Researcher: The target is translation initiation factor IF-3 from Anaplasmataceae: MKTKKFSNKNKINEMITAKKVKLVDQNSVMIGVVDIEEALSRAKAVNLDLVEIVHDDQYPLCKIFDYSKYRYSHKKKISDSKKKQKTIIVKELKFKLNIGDNDYNVKLNMLRGFIERGDKVKISLRFIGREILHPEVGMEIIERLIRDTADIAKPENLPKKEGNIINMVLTAK

The starting minibinder is: MSEEELKKQYIILRYAIEYVLGSDKFSEEMKDQMLVILWDMYMEVVSKLSDEVADELDEIIESRQ

Co-folded model of the target and the binder:
Amino acid sequence: MKTKKFSNKNKINEMITAKKVKLVDQNSVMIGVVDIEEALSRAKAVNLDLVEIVHDDQYPLCKIFDYSKYRYSHKKKISDSKKKQKTIIVKELKFKLNIGDNDYNVKLNMLRGFIERGDKVKISLRFIGREILHPEVGMEIIERLIRDTADIAKPENLPKKEGNIINMVLTAK
Amino acid sequence: MSEEELKKQYIILRYAIEYVLGSDKFSEEMKDQMLVILWDMYMEVVSKLSDEVADELDEIIESRQ
């Protein structure tokens, strides 16, 4: 049975269930087939991850790699080409009180991207009609955003309600 | 590089990886070497796209298969 498969959701470290793996080190050098324990030990020794890049029922192909850090390594190249702008850009994201989970996650991903590029993000939450009678609902959304971004961002000031809008600016930690 | 160009590279790399995986024209050693190179290039492109955009591209690619 042909079982080699590419996955865009890579298994990392202890998620890899195979007893033996084909190991490639952090310098892209093929080490060969090793026990999973040896592969994990090598990755830990260099403070990197063991990432399964190709599934195989016999010996998955695994690489020692900084999985999360690699996703952001391009910032240097993009940042260099944009350094001449120097101004801090404030992006605005607008939220509605009745925002669904899917739309929330879309905007959360945009927010994370802006912060990682060095931009500030202004959160604007507008109350419409009778919604202004329920400010606690708006504050719940604001608190959720602060929690969901606490790993990379912080509020520049306390959220402030002005009329029918709550504003808050998030900046990188 | 533009987001449009990154999207094209993402799609090309996904198809190239899957072609190598499914081919019987290469030795297993050659496949492993090709896949490491292609995967490194793929992750470089992934790092420049939002997760949302990458998910959209994955849906397009998988729907064509």

Modeller: Every structure and effect described here comes from computational prediction, not measurement.

Researcher: Binder Asp32 forms a salt bridge with target Lys22 and touches Met30, binder Asp40 pairs with target Lys63, and binder Glu44 has no stable partner. If I introduce Asp32 to Ile, Asp40 to Glu and Glu44 to Asp, does predicted binding go down?

Modeller: No, it goes up, and this variant becomes the running best. Ile32 rests against target Met30 and Leu61, while Asp44 grazes target Tyr70. Glu40 keeps the salt bridge and lies against target Lys63 and Phe65. Added nonpolar contact may help, but no substitution is isolated.

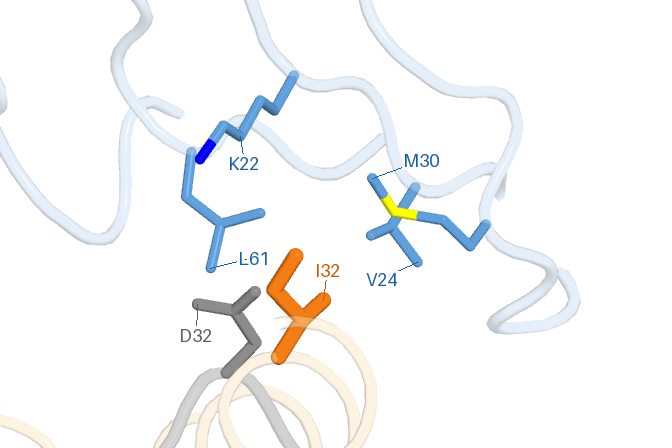
Asp32 to Ile near target Lys22, Met30 and Leu61, with the old side chain gray, the new orange and target residues blue. Throughout, dashed lines are the polar contacts of just the one model drawn; the description keeps to bonds found in a majority of the models.

Researcher: Binder Ile17 touches target Phe6, Leu49's backbone hydrogen-bonds to target Lys75, and Ser50 skims target Lys75 and Lys82. Would Ile17 to Gln, Leu49 to Val and Ser50 to Leu be preferred over the running best?

Modeller: No, the running best is predicted to bind better. Gln17 adds a hydrogen bond to target Phe6's backbone, but the binder shifts and both loop residues disengage. Binder Arg14 leaves Phe6 and binder Glu40 loses its salt bridge, probably outweighing the new bond.

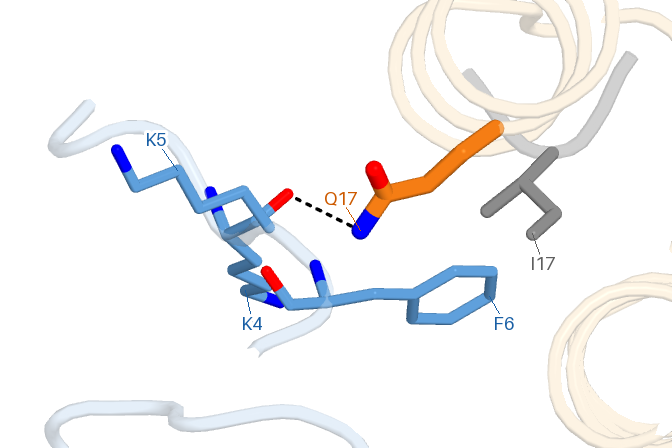
Ile17 to Gln beside target Lys4, Lys5 and Phe6.

Researcher: Binder Ala54 grazes target Asn8, and binder Ile61 makes no lasting contact. Compare Ala54 to Lys plus Ile61 to Val with the running best: which is predicted to bind more tightly?

Modeller: Neither; they look equivalent, so the running best stays. Lys54 hydrogen-bonds to target Asn8's backbone, but in the shifted pose binder Asp55 loses its salt bridge to target Lys9. These changes may cancel.

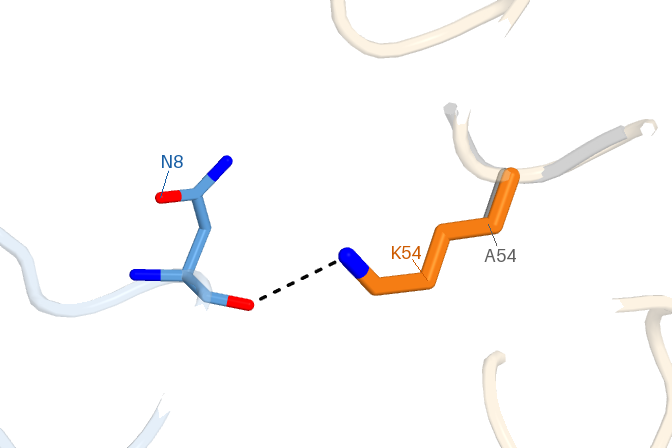
Ala54 to Lys near target Asn8, with the old binder overlaid on the new pose.

Researcher: Binder Glu40 pairs with target Lys63 and touches Phe65, while binder Asp51 forms salt bridges with target Arg71 and Lys75. Is a variant with Glu40 to Trp and Asp51 to Trp predicted to bind more strongly?

Modeller: No, it appears to bind far more weakly. Trp40 still lies against target Lys63 and Phe65, and Trp51 meets target Ser73, but the salt bridges vanish. Bulky neutral rings probably suit these basic patches poorly.

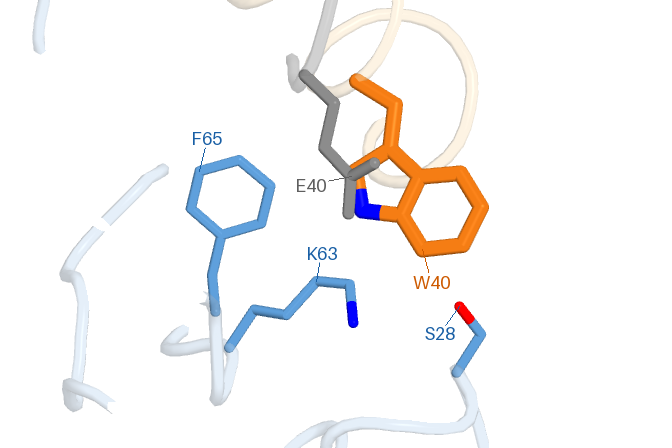
Glu40 to Trp beside target Ser28, Lys63 and Phe65.

Researcher: Binder Asp55 pairs with target Lys9, and binder Asp58 hydrogen-bonds to target Asn8. Do Asp55 to Ser and Asp58 to Ser disrupt association?

Modeller: No, predicted association is about the same, and neither is kept. Ser55 only brushes target Lys77, but Ser58 preserves the Asn8 bond. The binder shifts and its Glu62 also bonds to Asn8, perhaps offsetting the lost salt bridge.

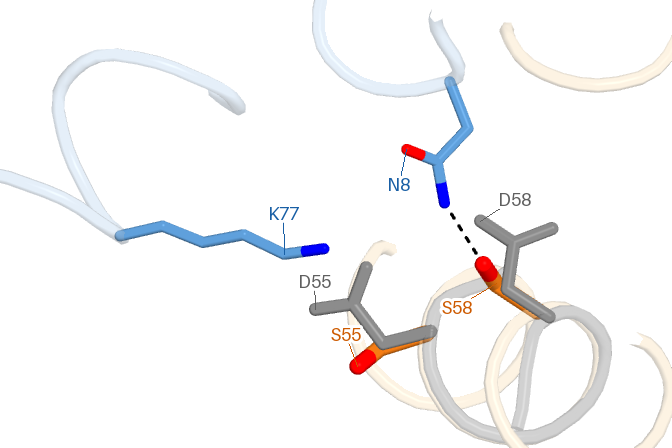
Asp55 to Ser and Asp58 to Ser near target Asn8 and Lys77, with the old binder overlaid on the new pose.

Researcher: Binder Ile32 touches target Met30 and Leu61, and Leu49's backbone bonds to target Lys75. If I introduce Ile32 to Leu and Leu49 to Ile, does predicted binding go down?

Modeller: Yes, it drops. Leu32 keeps those neighbours and adds target Lys22, while Ile49 loses the backbone bond. Binder Glu28 and Asp55 lose salt bridges to target Lys22 and Lys9, and binder Leu35 leaves Leu61. Branching seems to matter even at equal size.

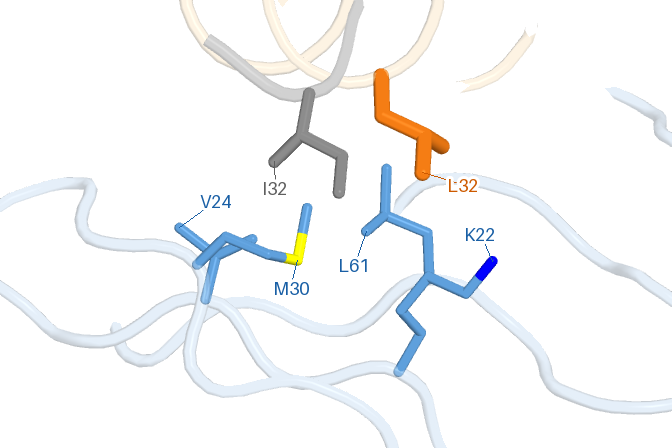
Ile32 to Leu among target Lys22, Met30 and Leu61.

Researcher: Binder Val20 has no stable partner, Ile32 sits against target Met30 and Leu61, and Ala54 skims target Asn8. Would Val20 to Ile, Ile32 to Asp and Ala54 to Gln be preferred?

Modeller: No; neither design is predicted to bind better, so the running best stands. Ile20 and Gln54 make no lasting contact. Asp32 keeps the packing and regains its salt bridge to target Lys22, possibly balancing contacts that binder Glu28, Leu35 and Asp55 lose as the pose moves. Position 32 apparently need not be hydrophobic.

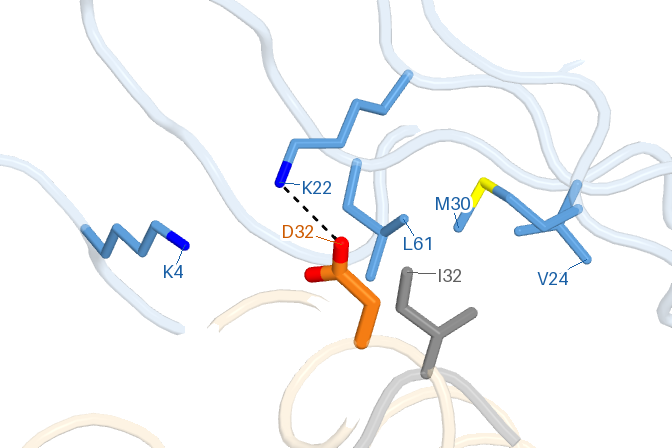
Ile32 to Asp near target Lys22, Met30 and Leu61.

Researcher: Binder Leu21 touches target Val54, and Glu40 engages target Lys63 and Phe65. Which is predicted to bind more tightly, Leu21 to Phe plus Glu40 to Gln, or the running best?

Modeller: The running best. Phe21 still touches Val54, while Gln40 stays against Lys63 but loses the salt bridge and the Phe65 contact. The missing charge is a plausible cause, though the larger ring could contribute.

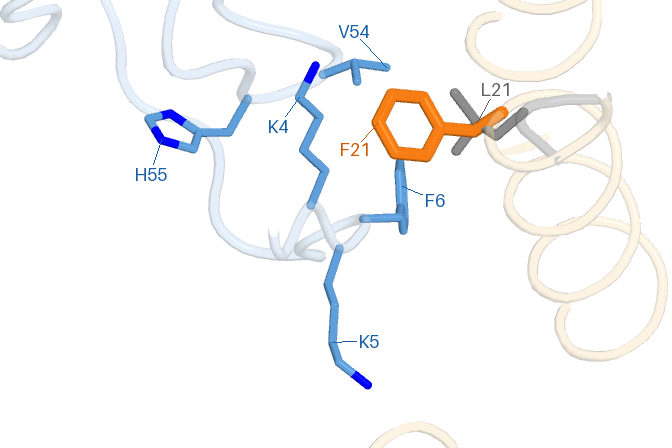
Leu21 to Phe beside target Phe6, Val54 and His55.

Researcher: Binder Ser50 grazes target Lys75 and Lys82, and Asp51 pairs with target Arg71 and Lys75. Is Ser50 to Lys with Asp51 to Glu predicted to bind more strongly?

Modeller: No, it appears comparable and is set aside. Lys50 finds no stable partner, and Glu51 only brushes target Lys9 and Ser73. Asp51's salt bridges seem dispensable, which points tentatively to position 40, or bulk, in the double tryptophan result.

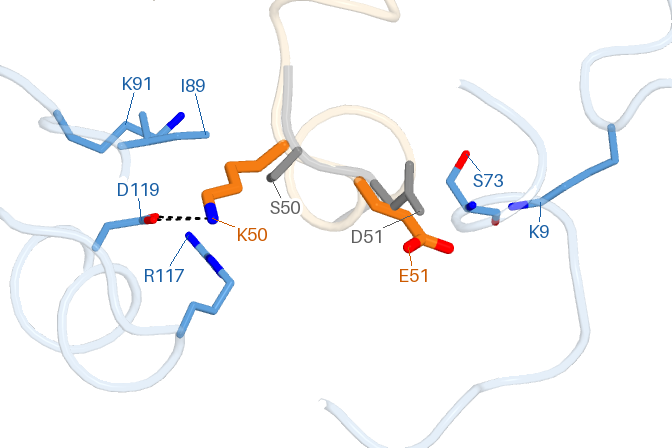
Ser50 to Lys and Asp51 to Glu with target Lys9 and Ser73, the old binder overlaid on the new pose.

Researcher: Binder Val36 touches target Val24 and Lys63, Trp39 nestles among target Phe6, Asn10, Val51, Ile53 and Phe65, and Glu40 pairs with target Lys63. Do Val36 to Gln, Trp39 to Phe and Glu40 to Lys disrupt association?

Modeller: Yes, predicted association is severely disrupted. The binder cannot be placed reliably, so its contacts offer no explanation. A polar group on a nonpolar patch, a smaller ring and a positive charge facing Lys63 could each hurt.

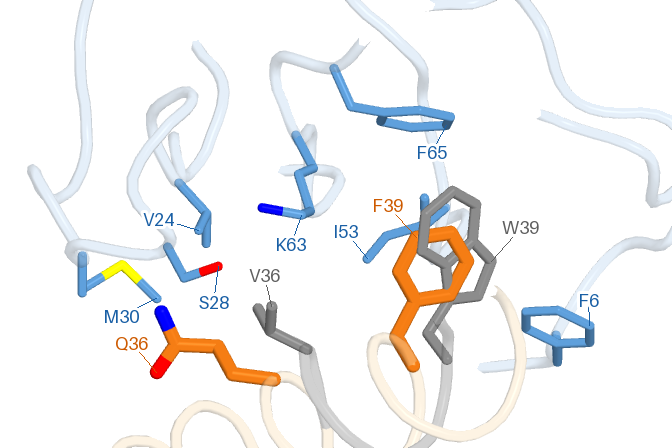
Trp39 to Phe and Val36 to Gln with target Phe6, Val24, Ile53, Lys63 and Phe65.

Researcher: Binder Leu21 touches target Val54, Lys48 skims target His74, and Glu62 pairs with target Lys4. If I introduce Leu21 to Met, Lys48 to Ser and Glu62 to Pro, does predicted binding go down?

Modeller: Yes, it drops. In a shifted pose, Met21 additionally reaches target Lys5 and Phe6, but Ser48 and Pro62 hold no contact. Proline removes the salt bridge and may distort the binder's third helix.

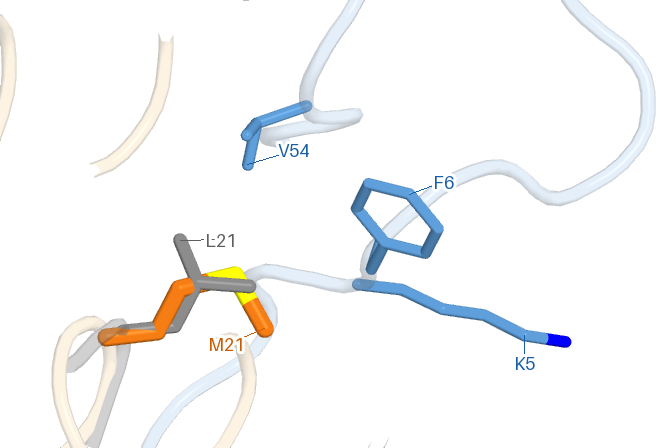
Leu21 to Met near target Lys5, Phe6 and Val54, with the old binder overlaid on the new pose.

Researcher: Binder Trp39 occupies the patch around target Phe6, Ile53 and Phe65, and Asp58 bonds to target Asn8. Would Trp39 to Met with Asp58 to Asn be preferred?

Modeller: No, the running best is predicted to bind far better. The binder moves, leaving Met39 against target Val24, Ile53, Leu61 and Lys63, away from Phe6 and Phe65. Asn58 loses the hydrogen bond. The broad tryptophan ring probably anchors the pose, although it is never changed alone.

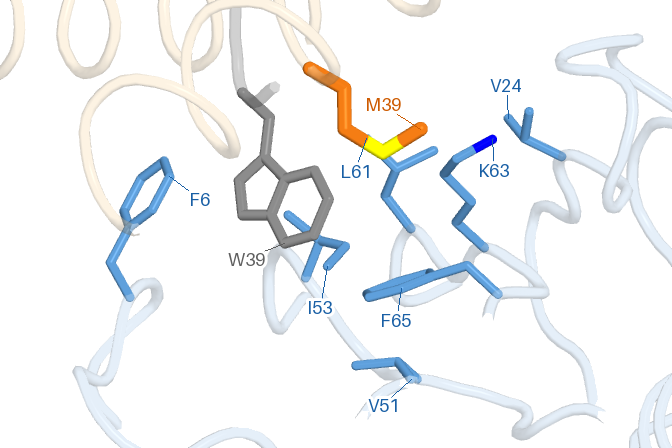
Trp39 to Met among target Phe6, Val24, Ile53, Leu61 and Phe65.

Researcher: Binder Lys31 has no stable partner, and Leu35 rests on target Leu61. Compare Lys31 to Glu plus Leu35 to Val with the running best: which is predicted to bind more tightly?

Modeller: The variant, which becomes the running best. Glu31 forms a salt bridge with target Lys4, Val35 only brushes target Ile53, Val54 and Leu61, and binder Met43 meets target Tyr70. The charge reversal likely suits this lysine-rich strand, though valine may contribute.

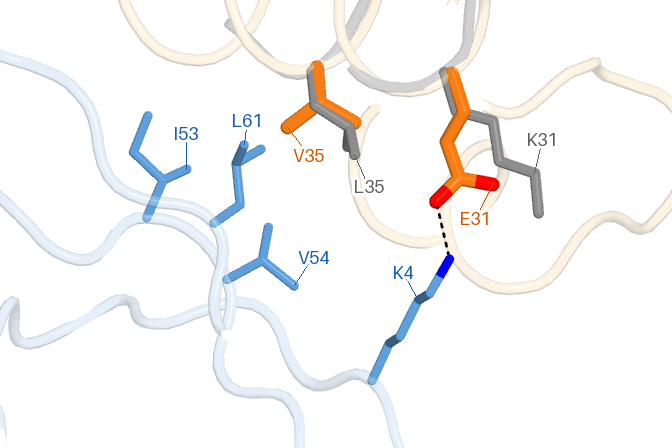
Lys31 to Glu and Leu35 to Val with target Lys4, Ile53, Val54 and Leu61.

Researcher: Binder Val46 and Lys48 make no lasting contact in this design. Is Val46 to Lys with Lys48 to Gly predicted to bind more strongly?

Modeller: Yes, it appears to, and both carry forward. Lys46 hydrogen-bonds to target Asn8's backbone, and Gly48 grazes target Lys77 and Ile78. Binder Ser47 now touches target His74 and bonds to Lys77, while binder Leu49's backbone bonds to His74. Lysine's reach may help, and glycine may let the helix end settle closer.

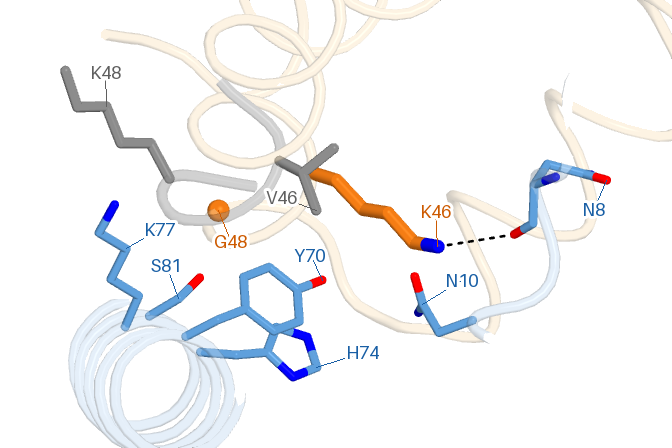
Val46 to Lys and Lys48 to Gly with target Asn8, His74 and Lys77.

Researcher: Besides those contacts, binder Ser47 touches target Tyr70. Do Ser47 to Met and Leu49 to Ile disrupt association?

Modeller: Yes, predicted association weakens. The pose moves, and Met47 still touches target Tyr70 and His74, but both positions lose their hydrogen bonds. The missing hydroxyl may matter, and every variant with a beta-branched residue at 49 loses that backbone bond.

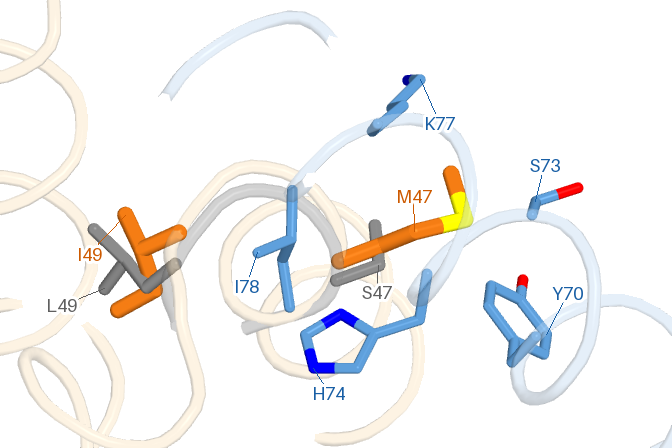
Ser47 to Met and Leu49 to Ile near target Tyr70, His74 and Lys77.

Researcher: Binder Glu3 skims target Gln85, and Asp51 now only grazes target Arg71 and His74. If I introduce Glu3 to Ala and Asp51 to Asn, does predicted binding go down?

Modeller: Yes, it drops. Neither new residue holds a contact, and the binder shifts, separating its Trp39 from target Lys63 and its Ser47 from target His74 and Lys77. The faint original contacts explain little; losing negative charge near a basic surface may matter.

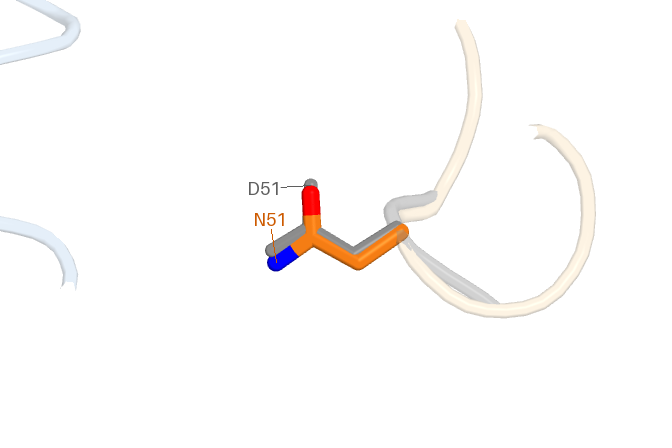
Asp51 to Asn, with the old binder overlaid on the new pose and no target residue close enough to draw.

Researcher: Which design is best overall?

Modeller: The one combining Lys31 to Glu, Asp32 to Ile, Leu35 to Val, Asp40 to Glu, Glu44 to Asp, Val46 to Lys and Lys48 to Gly. It is predicted to bind far better than the start, with a confidently modelled interface.

Its sequence is: MSEEELKKQYIILRYAIEYVLGSDKFSEEMEIQMVVILWEMYMDVKSGLSDEVADELDEIIESRQ

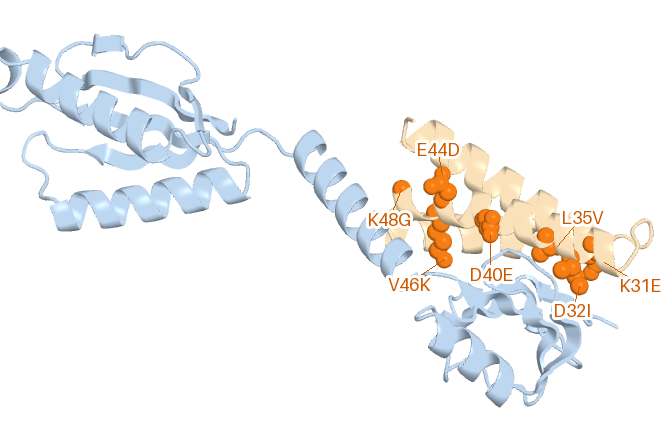
The final complex, with the target pale blue, the binder pale orange and side chains differing from the start as orange spheres.

Researcher: What does this target want from a binder?

Modeller: The predictions favor a nonpolar core: binder Trp39 against target Phe6, Val51, Ile53 and Phe65, with Ile17, Leu21 and Tyr42 also covering target Phe6, and Val36 on target Val24. Around it, they favor acids at binder positions 28, 31 and 40, facing target Lys22, Lys4 and Lys63 respectively. Position 32 seems to accept isoleucine or aspartate. Hydrogen bonds complete the edges, from binder Lys46 and Asp58 to target Asn8, from a small polar Ser47 to target Lys77, and from Leu49's backbone to target His74.

Because substitutions come in groups, individual roles remain inferences. Still, the predictions argue against shrinking the binder's Trp39, removing or reversing the charge at 40, or placing valine or isoleucine at 49.